# Substitutions in a minibinder against an Enterococcus PTS EIIA domain

The surface that the binder covered combined a hydrophobic patch of phenylalanine, methionine, leucine and valine side chains with a histidine, a tyrosine and several acidic residues. It belonged to a PTS EIIA type-1 domain-containing protein from Enterococcus. The binder, a 94-residue minibinder, lay against it mainly through its first helix.

Target sequence: MFNLFKKKRNEVASPMTGQVILITEVEDAVFSSKAMGDGFAVKPSERNVYSPIKGKVTSIFPTKYAIGLVDEKGLDVLVHIGIDTVELAGNGFEITVQEGANVDFDTQVATVDLAYLKSKNKPTTTMVIWTNGAKATLAIKPGQYTAKTIIGEVK

Starting binder sequence: MDYEEALPYFRELKVTAIETLKVLGKIDAESIKPINSDILELKLKSGEKVRLEIVEDENGNVKLFMETPYRVVEFEPNSEVGEKAKKVLIEDFR

Co-folded model of the target and the binder:
Amino acid sequence: MFNLFKKKRNEVASPMTGQVILITEVEDAVFSSKAMGDGFAVKPSERNVYSPIKGKVTSIFPTKYAIGLVDEKGLDVLVHIGIDTVELAGNGFEITVQEGANVDFDTQVATVDLAYLKSKNKPTTTMVIWTNGAKATLAIKPGQYTAKTIIGEVK
Amino acid sequence: MDYEEALPYFRELKVTAIETLKVLGKIDAESIKPINSDILELKLKSGEKVRLEIVEDENGNVKLFMETPYRVVEFEPNSEVGEKAKKVLIEDFR
Repeated sequence: MFNLFKKKRNEVASPMTGQVILITEVEDAVFSSKAMGDGFAVKPSERNVYSPIKGKVTSIFPTKYAIGLVDEKGLDVLVHIGIDTVELAGNGFEITVQEGANVDFDTQVATVDLAYLKSKNKPTTTMVIWTNGAKATLAIKPGQYTAKTIIGEVK
Repeated sequence: MDYEEALPYFRELKVTAIETLKVLGKIDAESIKPINSDILELKLKSGEKVRLEIVEDENGNVKLFMETPYRVVEFEPNSEVGEKAKKVLIEDFR
């Protein structure tokens, strides 16, 4: 009985090991105002970036600081690595998936050279943003997590 | 390419424009004015505007546009939109 309804819950995992915070707590007003969408962020302690959702890769930015995903319910999700990292011109990032790839919580999508970002004075805070506007209701539990840990859901 | 298939590239265009103008010091949170799902207007601190639009023509073909105070640029909906948009904005606002 319960297995028939497993796909109705839209679970979300932390994409990185570190401190998960609400998007409103990000130290950049463009993100914290939700101008780019509602979401959460992680202040990472480790370099590996995993998919926060089950779904598919829809875009990989050529400058590698951002990856577009779509979840199983058709919601658009953006993983944005660091703040002001468009300036790095792709340096400090390695993408480990291709457009069209299926992803889940165990799928690594990128690595980020945290020391390099810090050497360039870029915050490493990584945002997960639902860019569909008001279509998503987020229930995210802030705290310290290891990567791939379920931290909430989208309703 | 149809409208649904082009949406990821319109998102790339929008995100790249916001990030580029932010890095150039030209926008803040209040600059970002979604008009509807097909149109984003960025009202720069200077009062100048950048408009981004996805348009489906009468034949079902999809095009992406960015209008700055200096020009209107058309983009094919593909993975190159971000790099082209960044270059245009640096040229126009630097």

All structures and outcomes described here were computed with a structural model, so they are plausible predictions that no measurement has confirmed. Each design was made from, and compared with, the best one up to that point, called the working design. Substitutions always refer to the binder, and target residues are identified as such.

1. According to the model, R11I strengthened the interface with the target. In the first helix, the binder's R11 had hydrogen-bonded to target T58 and T131 and rested against the latter. Isoleucine gave up those bonds, kept the contact with target T131 and added one with target D76. A compact, branched side chain may have fitted here at less cost than a long, flexible one whose hydrogen bonds competed with water. R11I was carried forward.

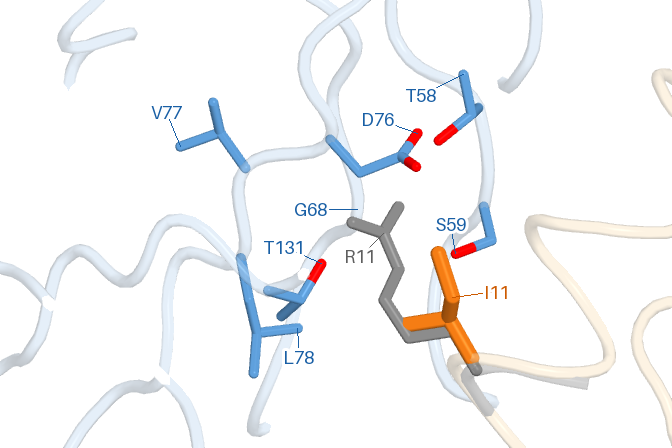
R11I is shown near target T58, D76 and T131, with the old side chain in gray, the new one in orange and target residues in blue. Each close-up shows one of several predicted models, with close polar atoms joined by dashes; the text goes by what most predictions agree on, which may be fewer bonds.

2. Predicted affinity for the target following K22Y fell sharply relative to the working design. The binder's K22, also in the first helix, had formed salt bridges with target D28 and D84 while lying against target V30. With tyrosine there, the model could not place the binder reliably. The likely reason was that a neutral, bulky ring could not replace a positive charge between two carboxylates. Lysine stayed.

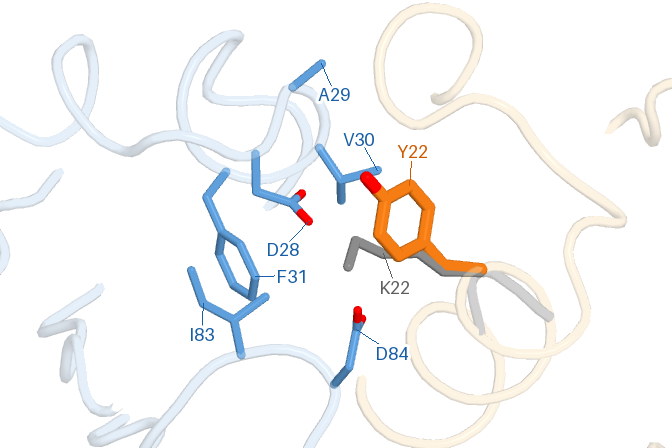
K22Y is laid onto the earlier design's pose, beside target D28, V30 and D84.

3. When it came to E19Y+V23N+G82I, modelled binding got much worse. The binder's E19, in the first helix, had touched target Y65, H80 and V86 and hydrogen-bonded to the histidine, although it lay near the like charge of target D84. Tyrosine instead met target D28, V30 and D84, with a hydrogen bond to the first. The binder's N23 only grazed target D84 and E87, where valine had packed, and I82 in the second helix reached target V86. The whole binder shifted, bringing its E4 near the negative charge of target D76 and breaking the hydrogen bond from its Y9 to target E99. The ring may have been too large for the glutamate's site, but the substitutions could not be judged separately. None was kept.

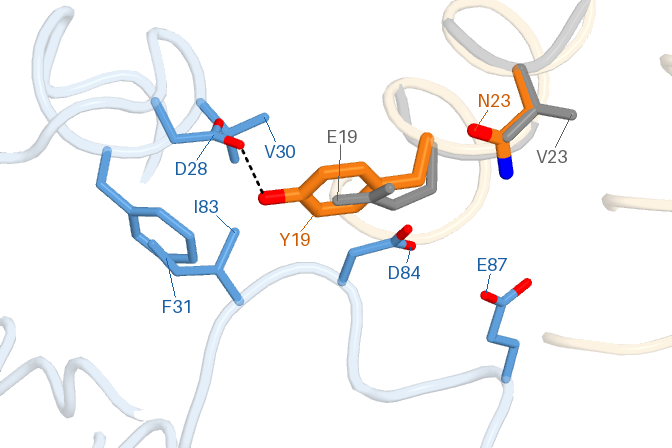
E19Y and V23N are shown with target D28, V30, D84 and E87, the old binder laid onto the new pose.

4. The sequence containing E19R was predicted to bind the target far more loosely. No dependable arrangement of the complex emerged, so there were no new contacts to read. Arginine might have been expected to relieve the repulsion from target D84, but it also removed the carboxylate that had bonded to target H80 and added length beside target Y65 and V86. This suggested that size and the ability to accept a hydrogen bond mattered more than the nearby charge. The substitution was dropped.

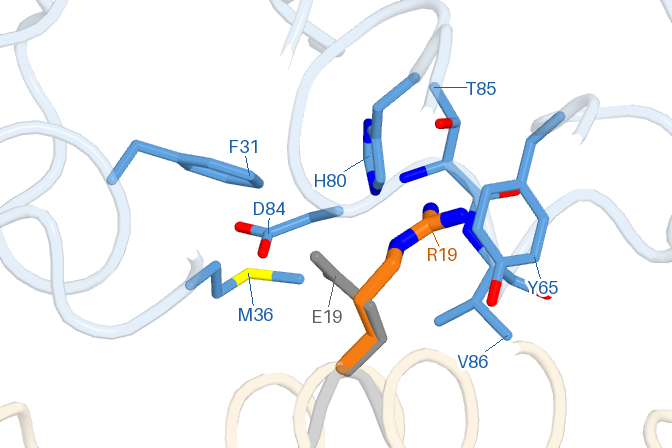
E19R is laid onto the earlier design's pose, among target Y65, H80, D84 and V86.

5. The model indicated that P8N+E19H greatly weakened the interface. The binder's P8, early in the first helix, had rested on target T58, and its E19 had bonded to target H80. The variant could not be positioned with any certainty. A poor match between histidine and the carboxylate's site would agree with the earlier changes at position 19, though losing the proline could also have contributed. The working design was unchanged.

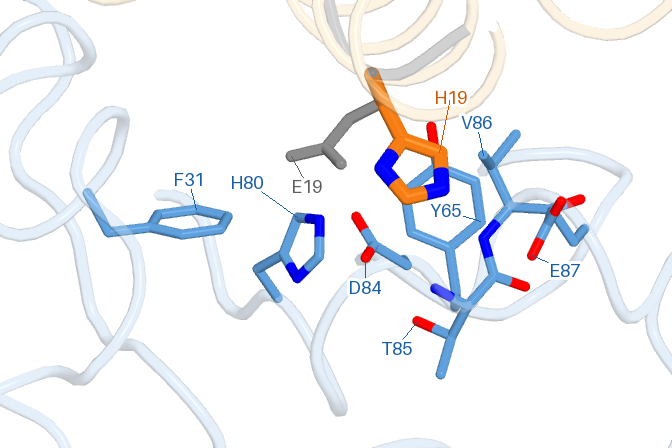
E19H is superimposed on the earlier design's pose, with target Y65, H80, D84 and V86.

6. Following K86M, computed affinity increased over that of the working design. The binder's K86, in the second helix, had bonded to the backbone of target V86 in the starting design, but only brushed that residue in the working design. Methionine settled against both target V86 and T63. It offered a similar reach without a charge to strip of water, which probably suited the methyl groups of these neighbors. K86M joined R11I.

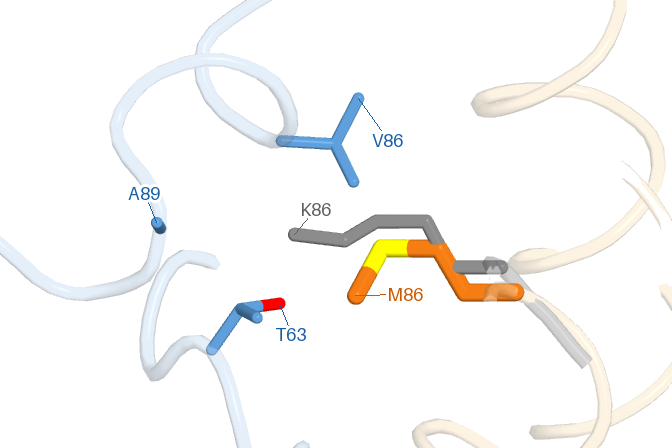
K86M is shown beside target T63, V86 and A89.

7. As for L7D+E12G+I32G, predicted binding became far worse. In the binder's first helix, L7 had skimmed target D76 and N132, and E12 had leaned on target F61. In its first strand, I32 had covered target V30 and A35. The model found no trustworthy pose for the variant. Glycine removes side-chain packing and can destabilize helices and strands, while the new aspartate may have repelled target D76. Any of these could have been responsible, and all three substitutions were discarded.

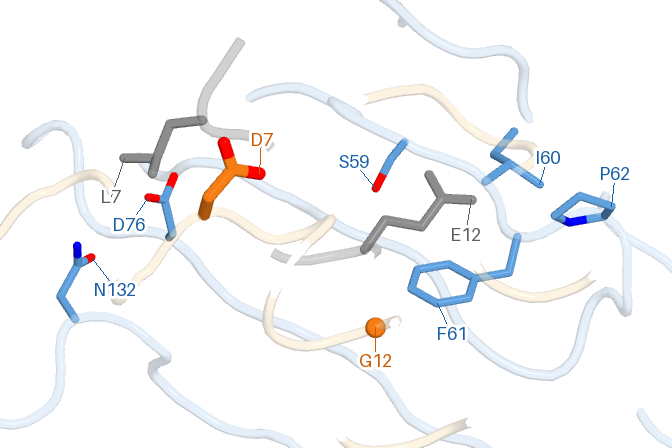
E12G and L7D are shown with target F61, P62, D76 and N132.

8. The sequence containing D28L+I32Y bound much more loosely in the model. The binder's D28, in a loop, had been at the edge of contact with target V30, and leucine made no lasting contact. At binder position 32, tyrosine still met target A35 but lost target V30. A flat ring may have fitted these small aliphatic residues less well than isoleucine, although so modest a change in contacts did not fully explain so large a drop. Neither substitution was retained.

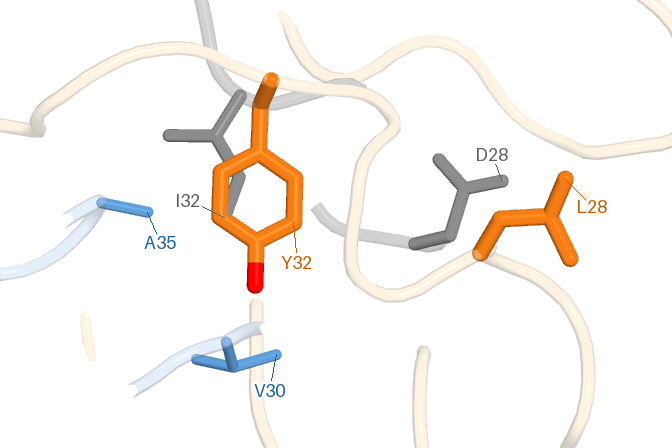
I32Y and D28L are shown with target V30 and A35.

9. In the model, Y9L left the interface about as strong as before. The binder's Y9, in the first helix, had hydrogen-bonded to target E99, whereas leucine had no consistent partner on the target. That bond therefore seemed to contribute little, perhaps because water could replace it. The working design kept tyrosine.

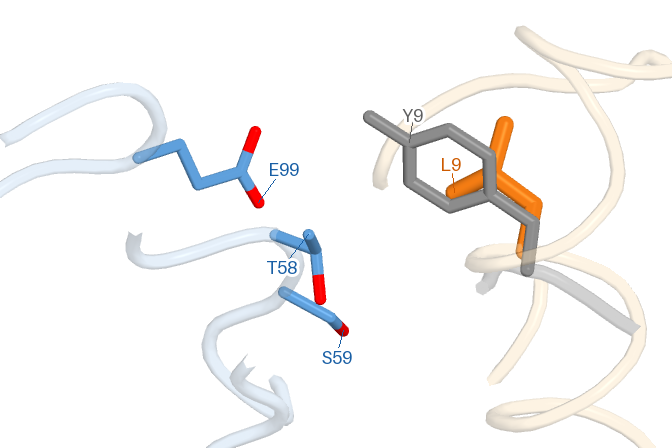
Y9L is shown near target T58, S59 and E99.

10. Expected affinity following A29I decreased relative to the working design. The binder's loop residue A29 had touched the target's own A29, and the larger isoleucine met target V30 and S33 instead. Contacts also changed along the first helix: binder V15 lost target M36, binder E19 traded packing on target Y65 for target M36, and binder V23 lost target V86. Extra bulk in the loop may thus have disturbed the seating of the helix. Alanine stayed.

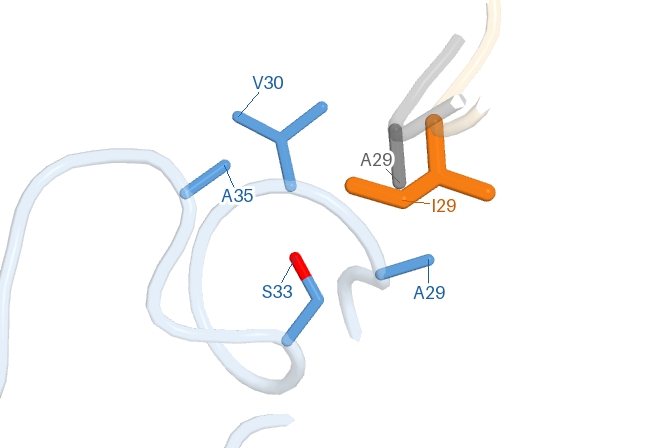
The binder's A29I is shown with target A29, V30, S33 and A35.

11. With Y9Q+E19D, predicted binding got better. The binder's Q9 lost the hydrogen bond to target E99 and only lightly touched it and target T58. Its D19 kept glutamate's contacts with target Y65, H80 and V86, but now hydrogen-bonded to both the tyrosine and the histidine, without the close approach to target D84. Elsewhere, binder E12 gained a bond to target S59, and binder V23 lost contact with target V86. Shortening the acid by one methylene plausibly placed its charge better, though E19D was never tested alone. Both substitutions were carried forward.

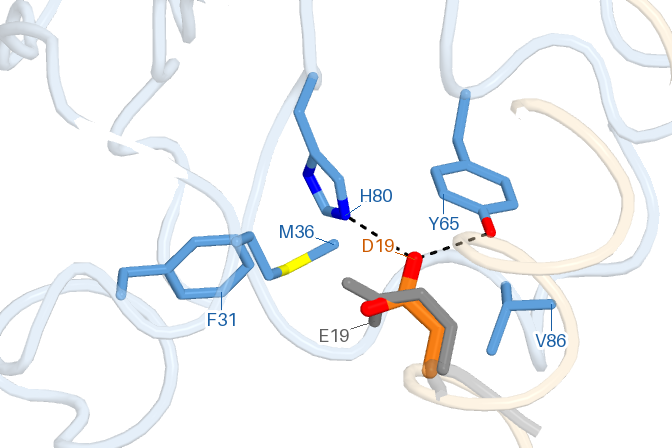
E19D is shown among target F31, M36, Y65, H80 and V86.

12. The sequence containing L7F+Q9Y+E12M was predicted to bind more tightly. The binder's F7 just reached target D76, where leucine had by then made no regular contact, and the restored Y9 bonded again to target E99. Its M12 gave up glutamate's bond to target S59 but lay across both target F61 and P62. A nonpolar side chain over these two rings was a reasonable explanation, although no design isolated it. All three substitutions entered the working design.

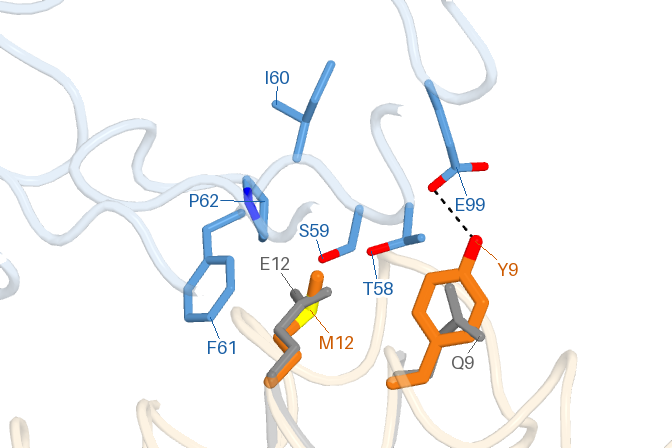
E12M and Q9Y are shown with target S59, F61, P62 and E99.

13. The model suggested that T16S left the strength of the interface essentially intact. At this position in the first helix, threonine and serine alike made only glancing contact with target F61 and Y65, so the missing methyl group apparently mattered little. The binder's M86 lost its contact with target T63 without evident cost. T16S was not adopted.

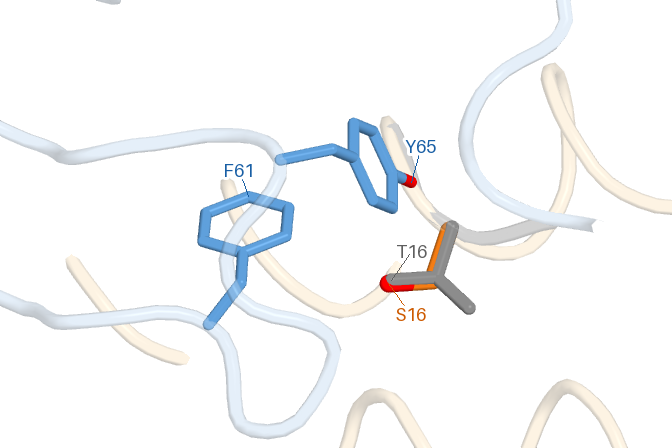
T16S is shown beside target F61 and Y65.

14. Computed affinity following D38Y was roughly maintained. Neither aspartate nor tyrosine at this binder loop position made persistent contact with the target, so the aromatic ring presumably had nothing to add. Aspartate remained.

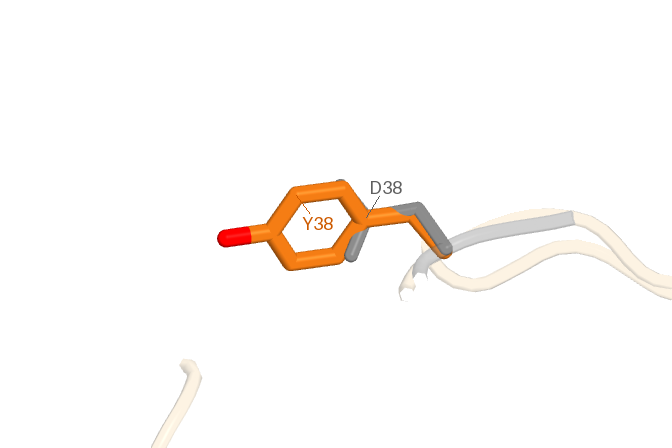
D38Y is shown with no target residue close enough to be drawn.

15. When it came to Y9H, modelled binding stayed about where it was. Histidine preserved the hydrogen bond to target E99, and the binder's S79 gained one to the same residue. As with Y9L, bonding to this glutamate appeared to make little difference. Tyrosine was kept.

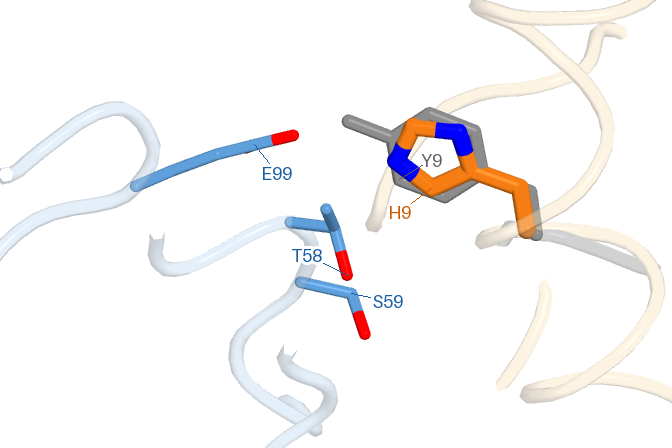
Y9H is shown near target T58, S59 and E99.

The best sequence overall was design 12, which differed from the start by L7F+R11I+E12M+E19D+K86M. It was predicted to bind far better than the starting design, and its interface was modelled with confidence.

Final binder sequence: MDYEEAFPYFIMLKVTAIDTLKVLGKIDAESIKPINSDILELKLKSGEKVRLEIVEDENGNVKLFMETPYRVVEFEPNSEVGEKAMKVLIEDFR

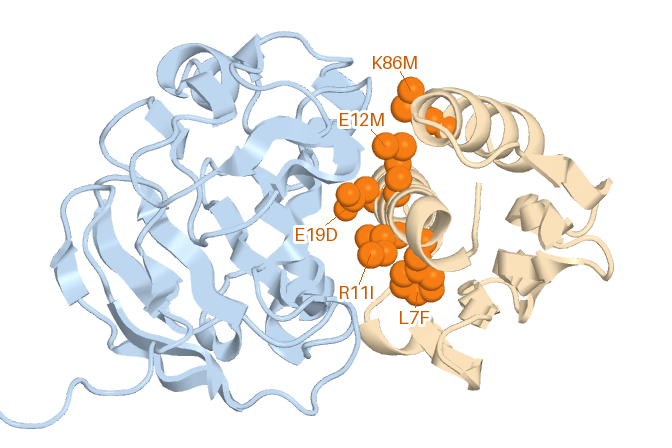
The whole final complex is shown with the target in pale blue, the binder in pale orange and the side chains that differ from the start as orange spheres.

For this target, the predictions favored a first helix that paired nonpolar packing with two well-placed charges. The nonpolar part comprised binder I11 against target D76, M12 over target F61 and P62, and the unvaried V15 and I18 against target M36, with V15 also reaching target F61 and L78. The charges were a short acid at binder position 19, bonding to target Y65 and H80, and a lysine at position 22, bridging target D28 and D84. Around this helix, the favored binder residues were a small alanine at 29, a branched isoleucine at 32 over target V30 and A35, and a methionine at 86 near target T63. Binder positions 9, 16 and 38 tolerated the substitutions tried.

The predictions argued against arginine at binder position 19, tyrosine at 22 and added bulk at 29. Less directly, because they came with other changes, they also disfavored rings at 19, glycine at 12, and glycine or tyrosine at 32.